# A nanobody against the B5 domain of phenylalanine–tRNA ligase

A largely helical surface that mixes acidic and basic side chains with exposed aliphatic and aromatic groups asks two things of a binder. It must cover the nonpolar patches, and it must supply partners for the polar groups that it takes out of water. Here that surface belongs to the B5 domain of the phenylalanine–tRNA ligase beta subunit from Synechococcus sp., and the binder is a 122-residue nanobody (VHH).

Target sequence: PLERTLKLRLSRLIDVLGEEVRPEDVEEILPALGFQLSRCQAVAPEAPPLPATETAGVAGCVWQVSVPPYRLRDVEREIDLIEEFARLYGYDRFSE

Starting binder: EVQLVESGGGLVQPGGSLTLSCAASGSISRILGMAWYRQAPGKKRELVAGISSDGDTKYMDSVKGRFTISRDNAKNSVYLQMNSLRAEDTAVYYCAALIFLDTPDEKIKNYWGQGTLVTVSS

The two are predicted to dock like this:
Amino acid sequence: PLERTLKLRLSRLIDVLGEEVRPEDVEEILPALGFQLSRCQAVAPEAPPLPATETAGVAGCVWQVSVPPYRLRDVEREIDLIEEFARLYGYDRFSE
Amino acid sequence: EVQLVESGGGLVQPGGSLTLSCAASGSISRILGMAWYRQAPGKKRELVAGISSDGDTKYMDSVKGRFTISRDNAKNSVYLQMNSLRAEDTAVYYCAALIFLDTPDEKIKNYWGQGTLVTVSS
């Protein structure tokens, strides 16, 4: 494809990483890596709602993410975006 | 599961050199980043150096120019070359890795090694 837009769910990001992540961190990191993000759009809690997390209210946020042309081969799915985020986010944690 | 094994620690005189090694094994899809931390007695654990999967490195100020982090992707290994060692470098050094697990549930987790002792003493 000549272009690709992916949905990135804050709830899925938190689930994959096993820790809280602020929307602001996503909105700082992914654009620094060349991705374009929509404003994070709140969605009605789906059934089932985010189980077992007391912070689930923020976790219902979803971005539309535009993949730049030079990344189309290696960023194909939501999990690929999460990996890209985790690489830089994890580096910042190591820096603390 | 995933295991990190450090090696290369020991006793060395001030001004000397050591190379620490850390190898990751287990259910690994890919390693997103690796780092060395250290903890001296009575001190908080602190980041010494880190390296990302893209090869970007970061160092604490007191070790810049003396320590070099590097990696071998084929062996899932990271190394810390420590030169011009000083008494204040004495600590237990821990390897850490951010790992995308080779499991169906798609998890990314931090793992830690058991540590290797470095003692710098005359």

All complex structures are predicted, and every effect on binding is computed from them rather than measured. Numbering is sequential along each chain and follows no antibody scheme. Each trial makes a substitution in the parent sequence, meaning the best design so far, and is compared with that parent.

## CDR1 and CDR2 around target R87 and Y91

Trial 1, D54->Y, is a predicted improvement. The binder's aspartate, in CDR2, has no steady contact with the target. Tyrosine hydrogen-bonds to target R71 and E84 and lies against E84 and R87, while binder L98 gains a contact with target F94. The ring probably suits this spot because it can rest on the carbon chains of charged residues while offering a hydroxyl to their polar ends. The substitution is carried forward.

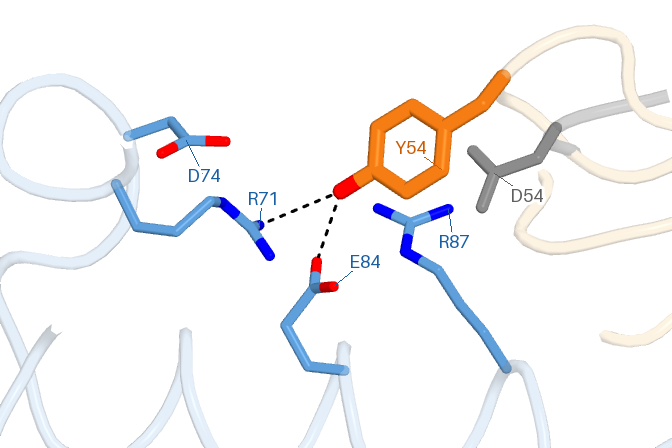
D54->Y with target R71, D74, E84 and R87, showing the old side chain in gray, the new one in orange and target residues in blue. These views use one predicted model apiece and draw its polar contacts as dashes; only those that persist from model to model count as bonds in the text.

In trial 2, the G33->I variant, modelled in complex with the target, is seemingly a stronger binder. Glycine at this CDR1 position makes no lasting contact, whereas isoleucine nestles against target R87, G90, Y91 and F94. Target G90 has no side chain, so it likely leaves a hollow among its larger neighbours that a branched hydrocarbon can fill. I33 joins Y54 in the parent sequence.

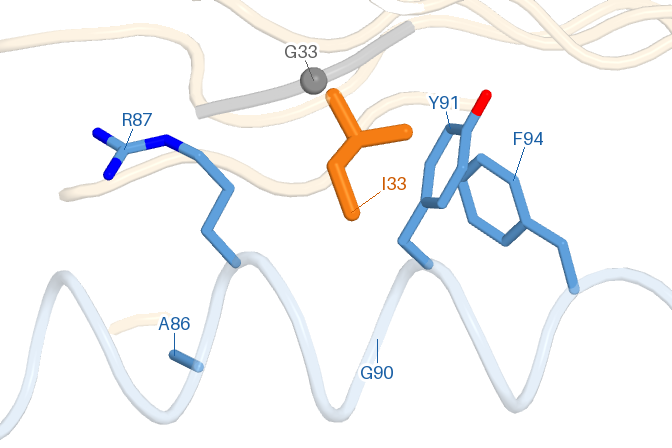
G33->I with target A86, R87, G90, Y91 and F94.

Following T57->E in trial 3, the complex shows about the same predicted binding. The backbone of binder T57, in CDR2, hydrogen-bonds to target Y91, and the glutamate keeps no steady contact. That bond apparently contributes little, or its loss is offset in a way the contacts do not show. The parent keeps T57.

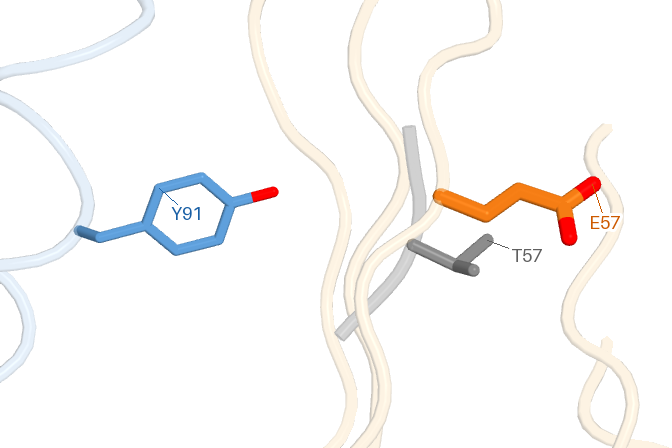
T57->E with target Y91.

## Nonpolar contacts at target V16 and F94

Trial 4 makes a change in CDR3, I108->L, and the predicted outcome is a large decline in binding. Both residues form a backbone-to-backbone hydrogen bond with target V16 and touch V16 and L17, but only isoleucine also reaches target A86. Nearby, binder F100 gains contact with target V16, while binder E106 and K107 lose their packing against target I79 and V16 respectively. Moving a side-chain branch seems enough to unsettle the fit of the loop, and I108 stays.

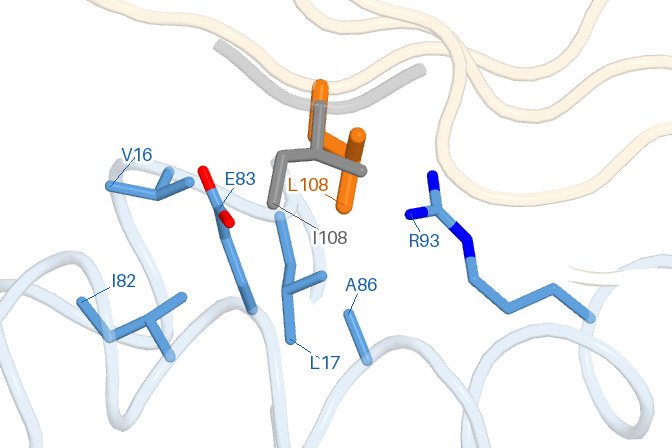
I108->L with target V16, L17, I82, E83, A86 and R93.

Consider trial 5, A35->T, which worsens binding in the model. The CDR1 alanine sits against target F94, and threonine loses that contact. Binder G50 gains a backbone hydrogen bond to target Y91, but binder R30 stops packing against target E83. A larger, partly polar side chain may fit poorly beside the phenyl ring. The parent retains A35.

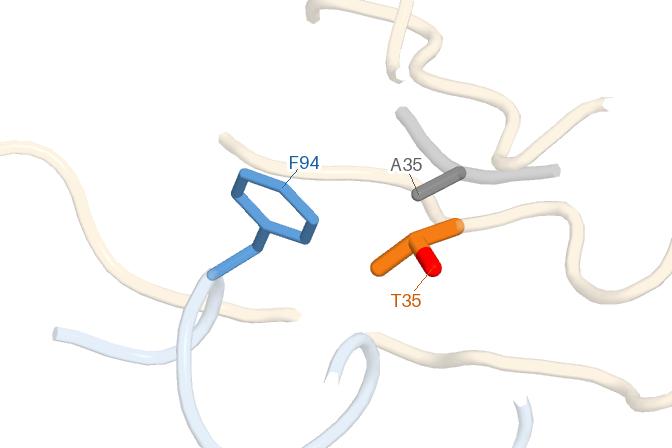
A35->T with target F94.

## CDR3 opposite target R12

In trial 6, E106->W is predicted to weaken binding greatly. The binder's glutamate forms a salt bridge with target R12 and rests against target I79. Tryptophan only grazes target R12 and V16. Its large ring apparently finds no surface that would compensate for the lost charge pair, and it is not kept.

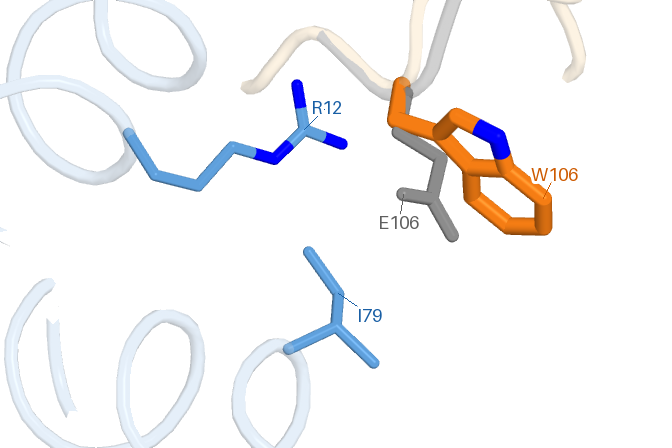
E106->W with target R12 and I79.

Trial 7, E106->R, is a large predicted setback. Arginine gives up the salt bridge and makes only marginal contact with target R12, V16 and I79. Binder R30 also loses its packing against target E83. Repulsion from target R12 may add to the cost, but neutral tryptophan fares badly too, so the missing carboxylate is the simpler explanation. The parent keeps E106.

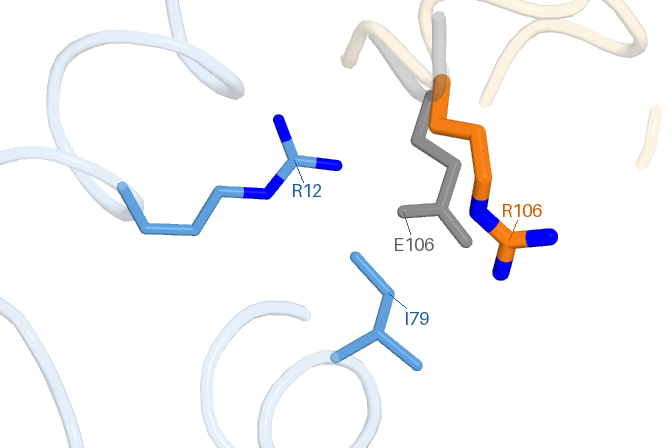
E106->R with target R12 and I79.

## CDR2 between target R87 and Y91

The S52->Y variant of trial 8, modelled with the target, appears to be a much weaker binder. Serine fits against both target R87 and Y91, whereas tyrosine touches only Y91. Binder Y54 also loses its packing against target E84 and its hydrogen bond to target R87. This suggests that a ring is too bulky here and displaces a useful neighbour, so S52 is retained.

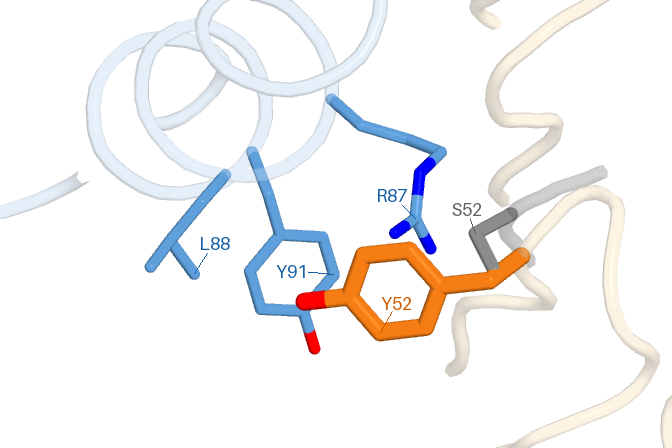
S52->Y with target R87, L88 and Y91.

## CDR3 near target residues 16 to 19

Following K109->R in trial 9, the complex shows improved predicted binding. The lysine has no steady partner, but arginine hydrogen-bonds to the backbone of target V16 and L17. Its flat guanidinium group carries several donors, which probably lets it span neighbouring carbonyls better than lysine can. The gain comes even though binder K107 loses its packing against target V16 and now lies near the like charge of target R12. R109 enters the parent sequence alongside I33 and Y54.

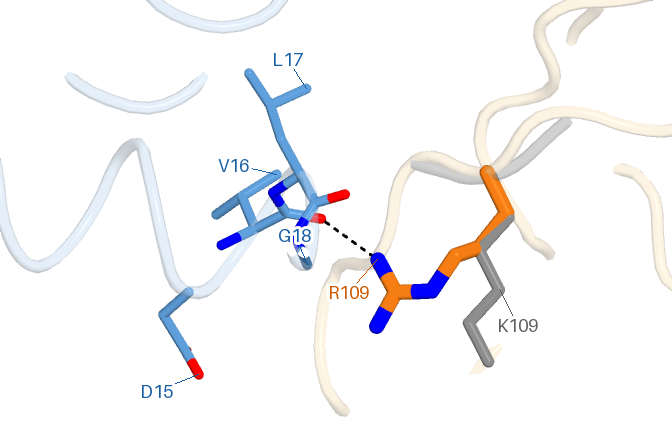
K109->R with target D15, V16, L17 and G18.

Trial 10 changes the adjacent residue, N110->R, and the computed outcome is essentially no change. Asparagine lies against target F94. Arginine keeps that contact, adds one with target R93 and forms a salt bridge with target E19. Elsewhere, binder L32 gains contact with target R87, while binder I33 loses target F94. The changes may cancel, or the new salt bridge may be worth little in competition with water. The parent keeps N110.

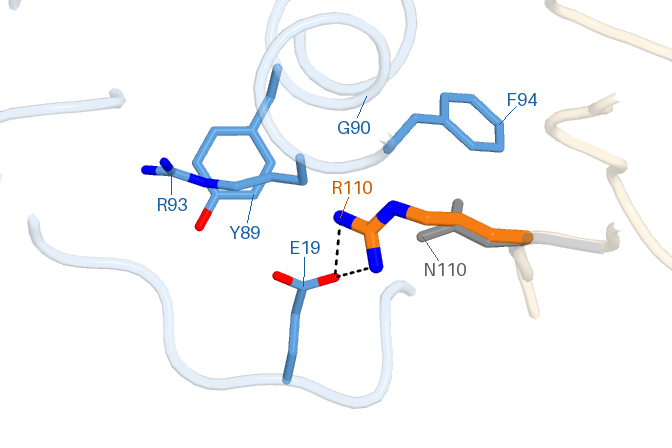
N110->R with target E19, Y89, G90, R93 and F94.

## Polar contacts at target E83 and E84

Consider Y54->F, trial 11, which is expected to worsen binding. Phenylalanine still leans on target R87, but the hydrogen bonds that the parent's tyrosine makes to target R71, E84 and R87 are gone, as is the packing against E84. Since the two side chains differ only by a hydroxyl, that group likely accounts for a good part of tyrosine's value. Y54 stays.

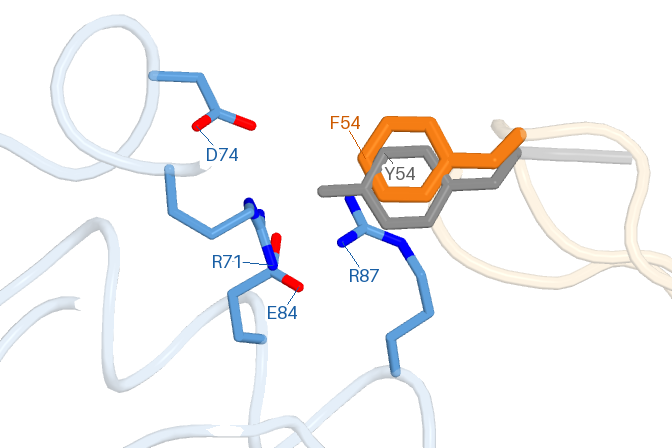
Y54->F with target R71, D74, E84 and R87.

In trial 12, R30->K leaves predicted binding about where it is. Either CDR1 residue forms a salt bridge with target E83, although lysine lacks arginine's packing there and sits near the positive charge of target R87. Binder L98 also loses contact with target F94. Preserving the charge pair seems sufficient, though no uncharged variant tests that idea. The parent keeps R30.

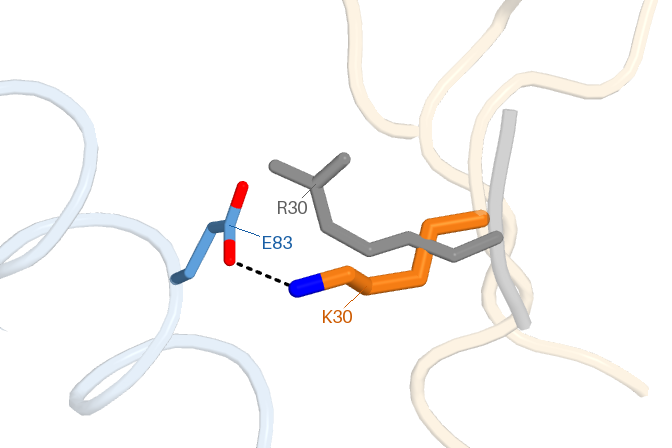
R30->K with target E83.

## CDR3 along target residues 12 to 17

Trial 13, E106->G, amounts to a large setback in the prediction. Glycine has neither the salt bridge to target R12 nor the contact with target I79, and it merely brushes target V16. An aromatic residue, a basic residue and the smallest residue all do badly here, which points to the loss of glutamate's own interactions more than to crowding. E106 remains.

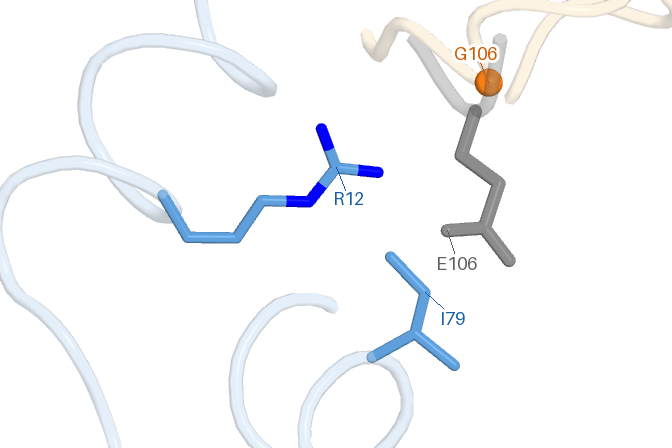
E106->G with target R12 and I79.

Modelled in the complex, the R109->F variant of trial 14 looks like a far weaker binder. Phenylalanine cannot donate arginine's hydrogen bonds to the backbone of target V16 and L17, and it finds no other steady contact. Binder K107 is no longer close to target R12, but binder I108 loses its contact with target A86. Together with the lysine comparison, this suggests that the position rewards well-placed donors more than bulk or charge alone. R109 is retained.

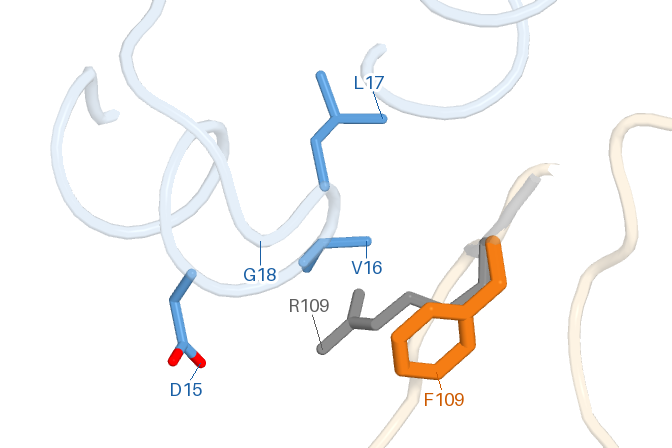
R109->F with target D15, V16, L17 and G18.

Following I108->M in trial 15, the modelled complex shows impaired binding. Methionine preserves the backbone hydrogen bond to target V16 and the contacts with V16 and L17, but trades target A86 for I82 and E83. The penalty is smaller than with leucine, perhaps because a flexible chain adapts more easily. Both replacements lose target A86, which suggests that isoleucine's particular shape matters. The parent keeps I108.

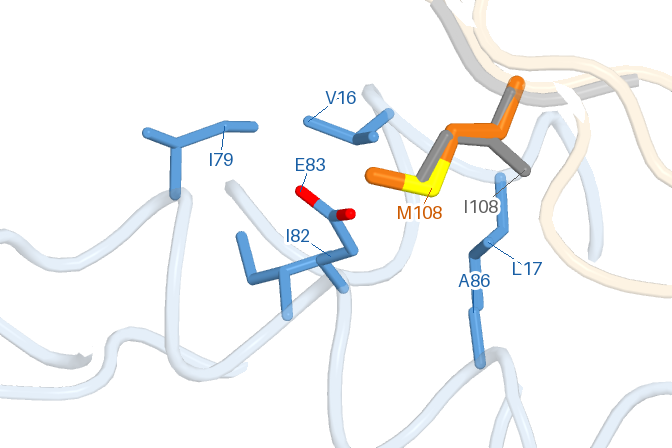
I108->M with target V16, L17, I79, I82, E83 and A86.

## CDR1 beside target E83

Trial 16 makes the substitution L32->D, and the outcome is a steep decline in predicted binding. In the parent, the leucine lies against target E83. The variant cannot be placed reliably on the target, so its contacts offer no explanation. Putting a carboxylate beside a glutamate, in place of a nonpolar contact, is a plausible cause. L32 stays.

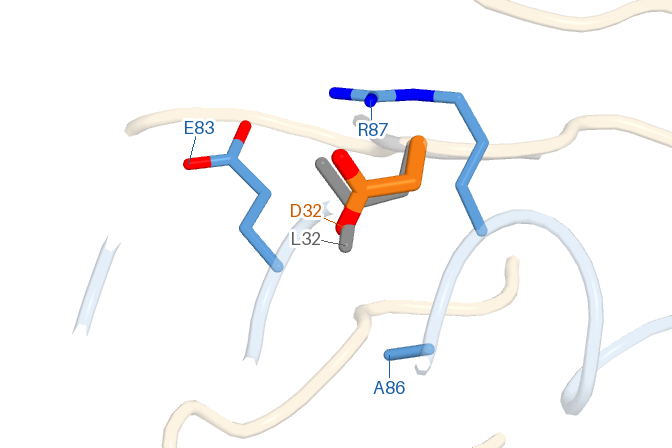
L32->D, with the variant laid onto the parent's pose, and target E83, A86 and R87.

## The interface as a whole

The best design in the series carries G33->I/D54->Y/K109->R. It is predicted to bind far better than the starting binder, and its interface is modelled with moderate confidence.

Final sequence: EVQLVESGGGLVQPGGSLTLSCAASGSISRILIMAWYRQAPGKKRELVAGISSYGDTKYMDSVKGRFTISRDNAKNSVYLQMNSLRAEDTAVYYCAALIFLDTPDEKIRNYWGQGTLVTVSS

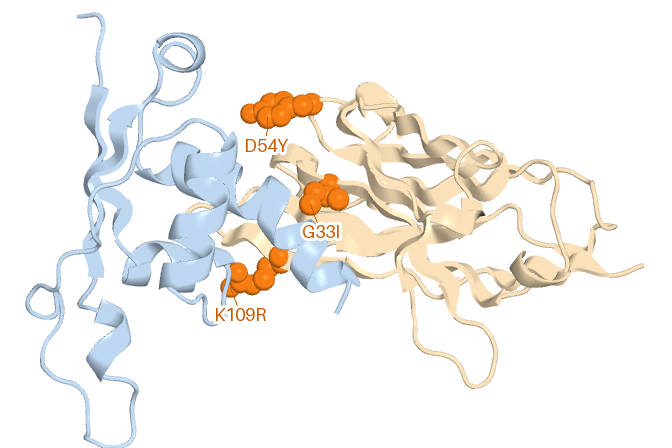
The whole final complex, with the target in pale blue, the binder in pale orange and the side chains of G33->I/D54->Y/K109->R as orange spheres.

In CDR1 and CDR2, the predictions favor isoleucine at binder position 33, covering the patch around target G90, Y91 and F94, and tyrosine at 54, hydrogen-bonding to target R71, E84 and R87. Around these they favor leucine over an acid at binder position 32, and small residues at 35 and 52. Binder position 30 accepts either arginine or lysine opposite target E83, and the substitutions tried at 57 and 110 make little difference.

In CDR3, they favor glutamate at binder position 106 to pair with target R12, isoleucine at 108 to fit against target V16, L17 and A86, and arginine at 109 to engage the backbone of target V16 and L17.

The changes to avoid in the binder, according to the predictions, are removing the acid at 106, the hydroxyl at 54 or the donors at 109, adding bulk at 35 or 52, and placing a negative charge at 32. Even a close relative of isoleucine at 108 is expected to weaken binding.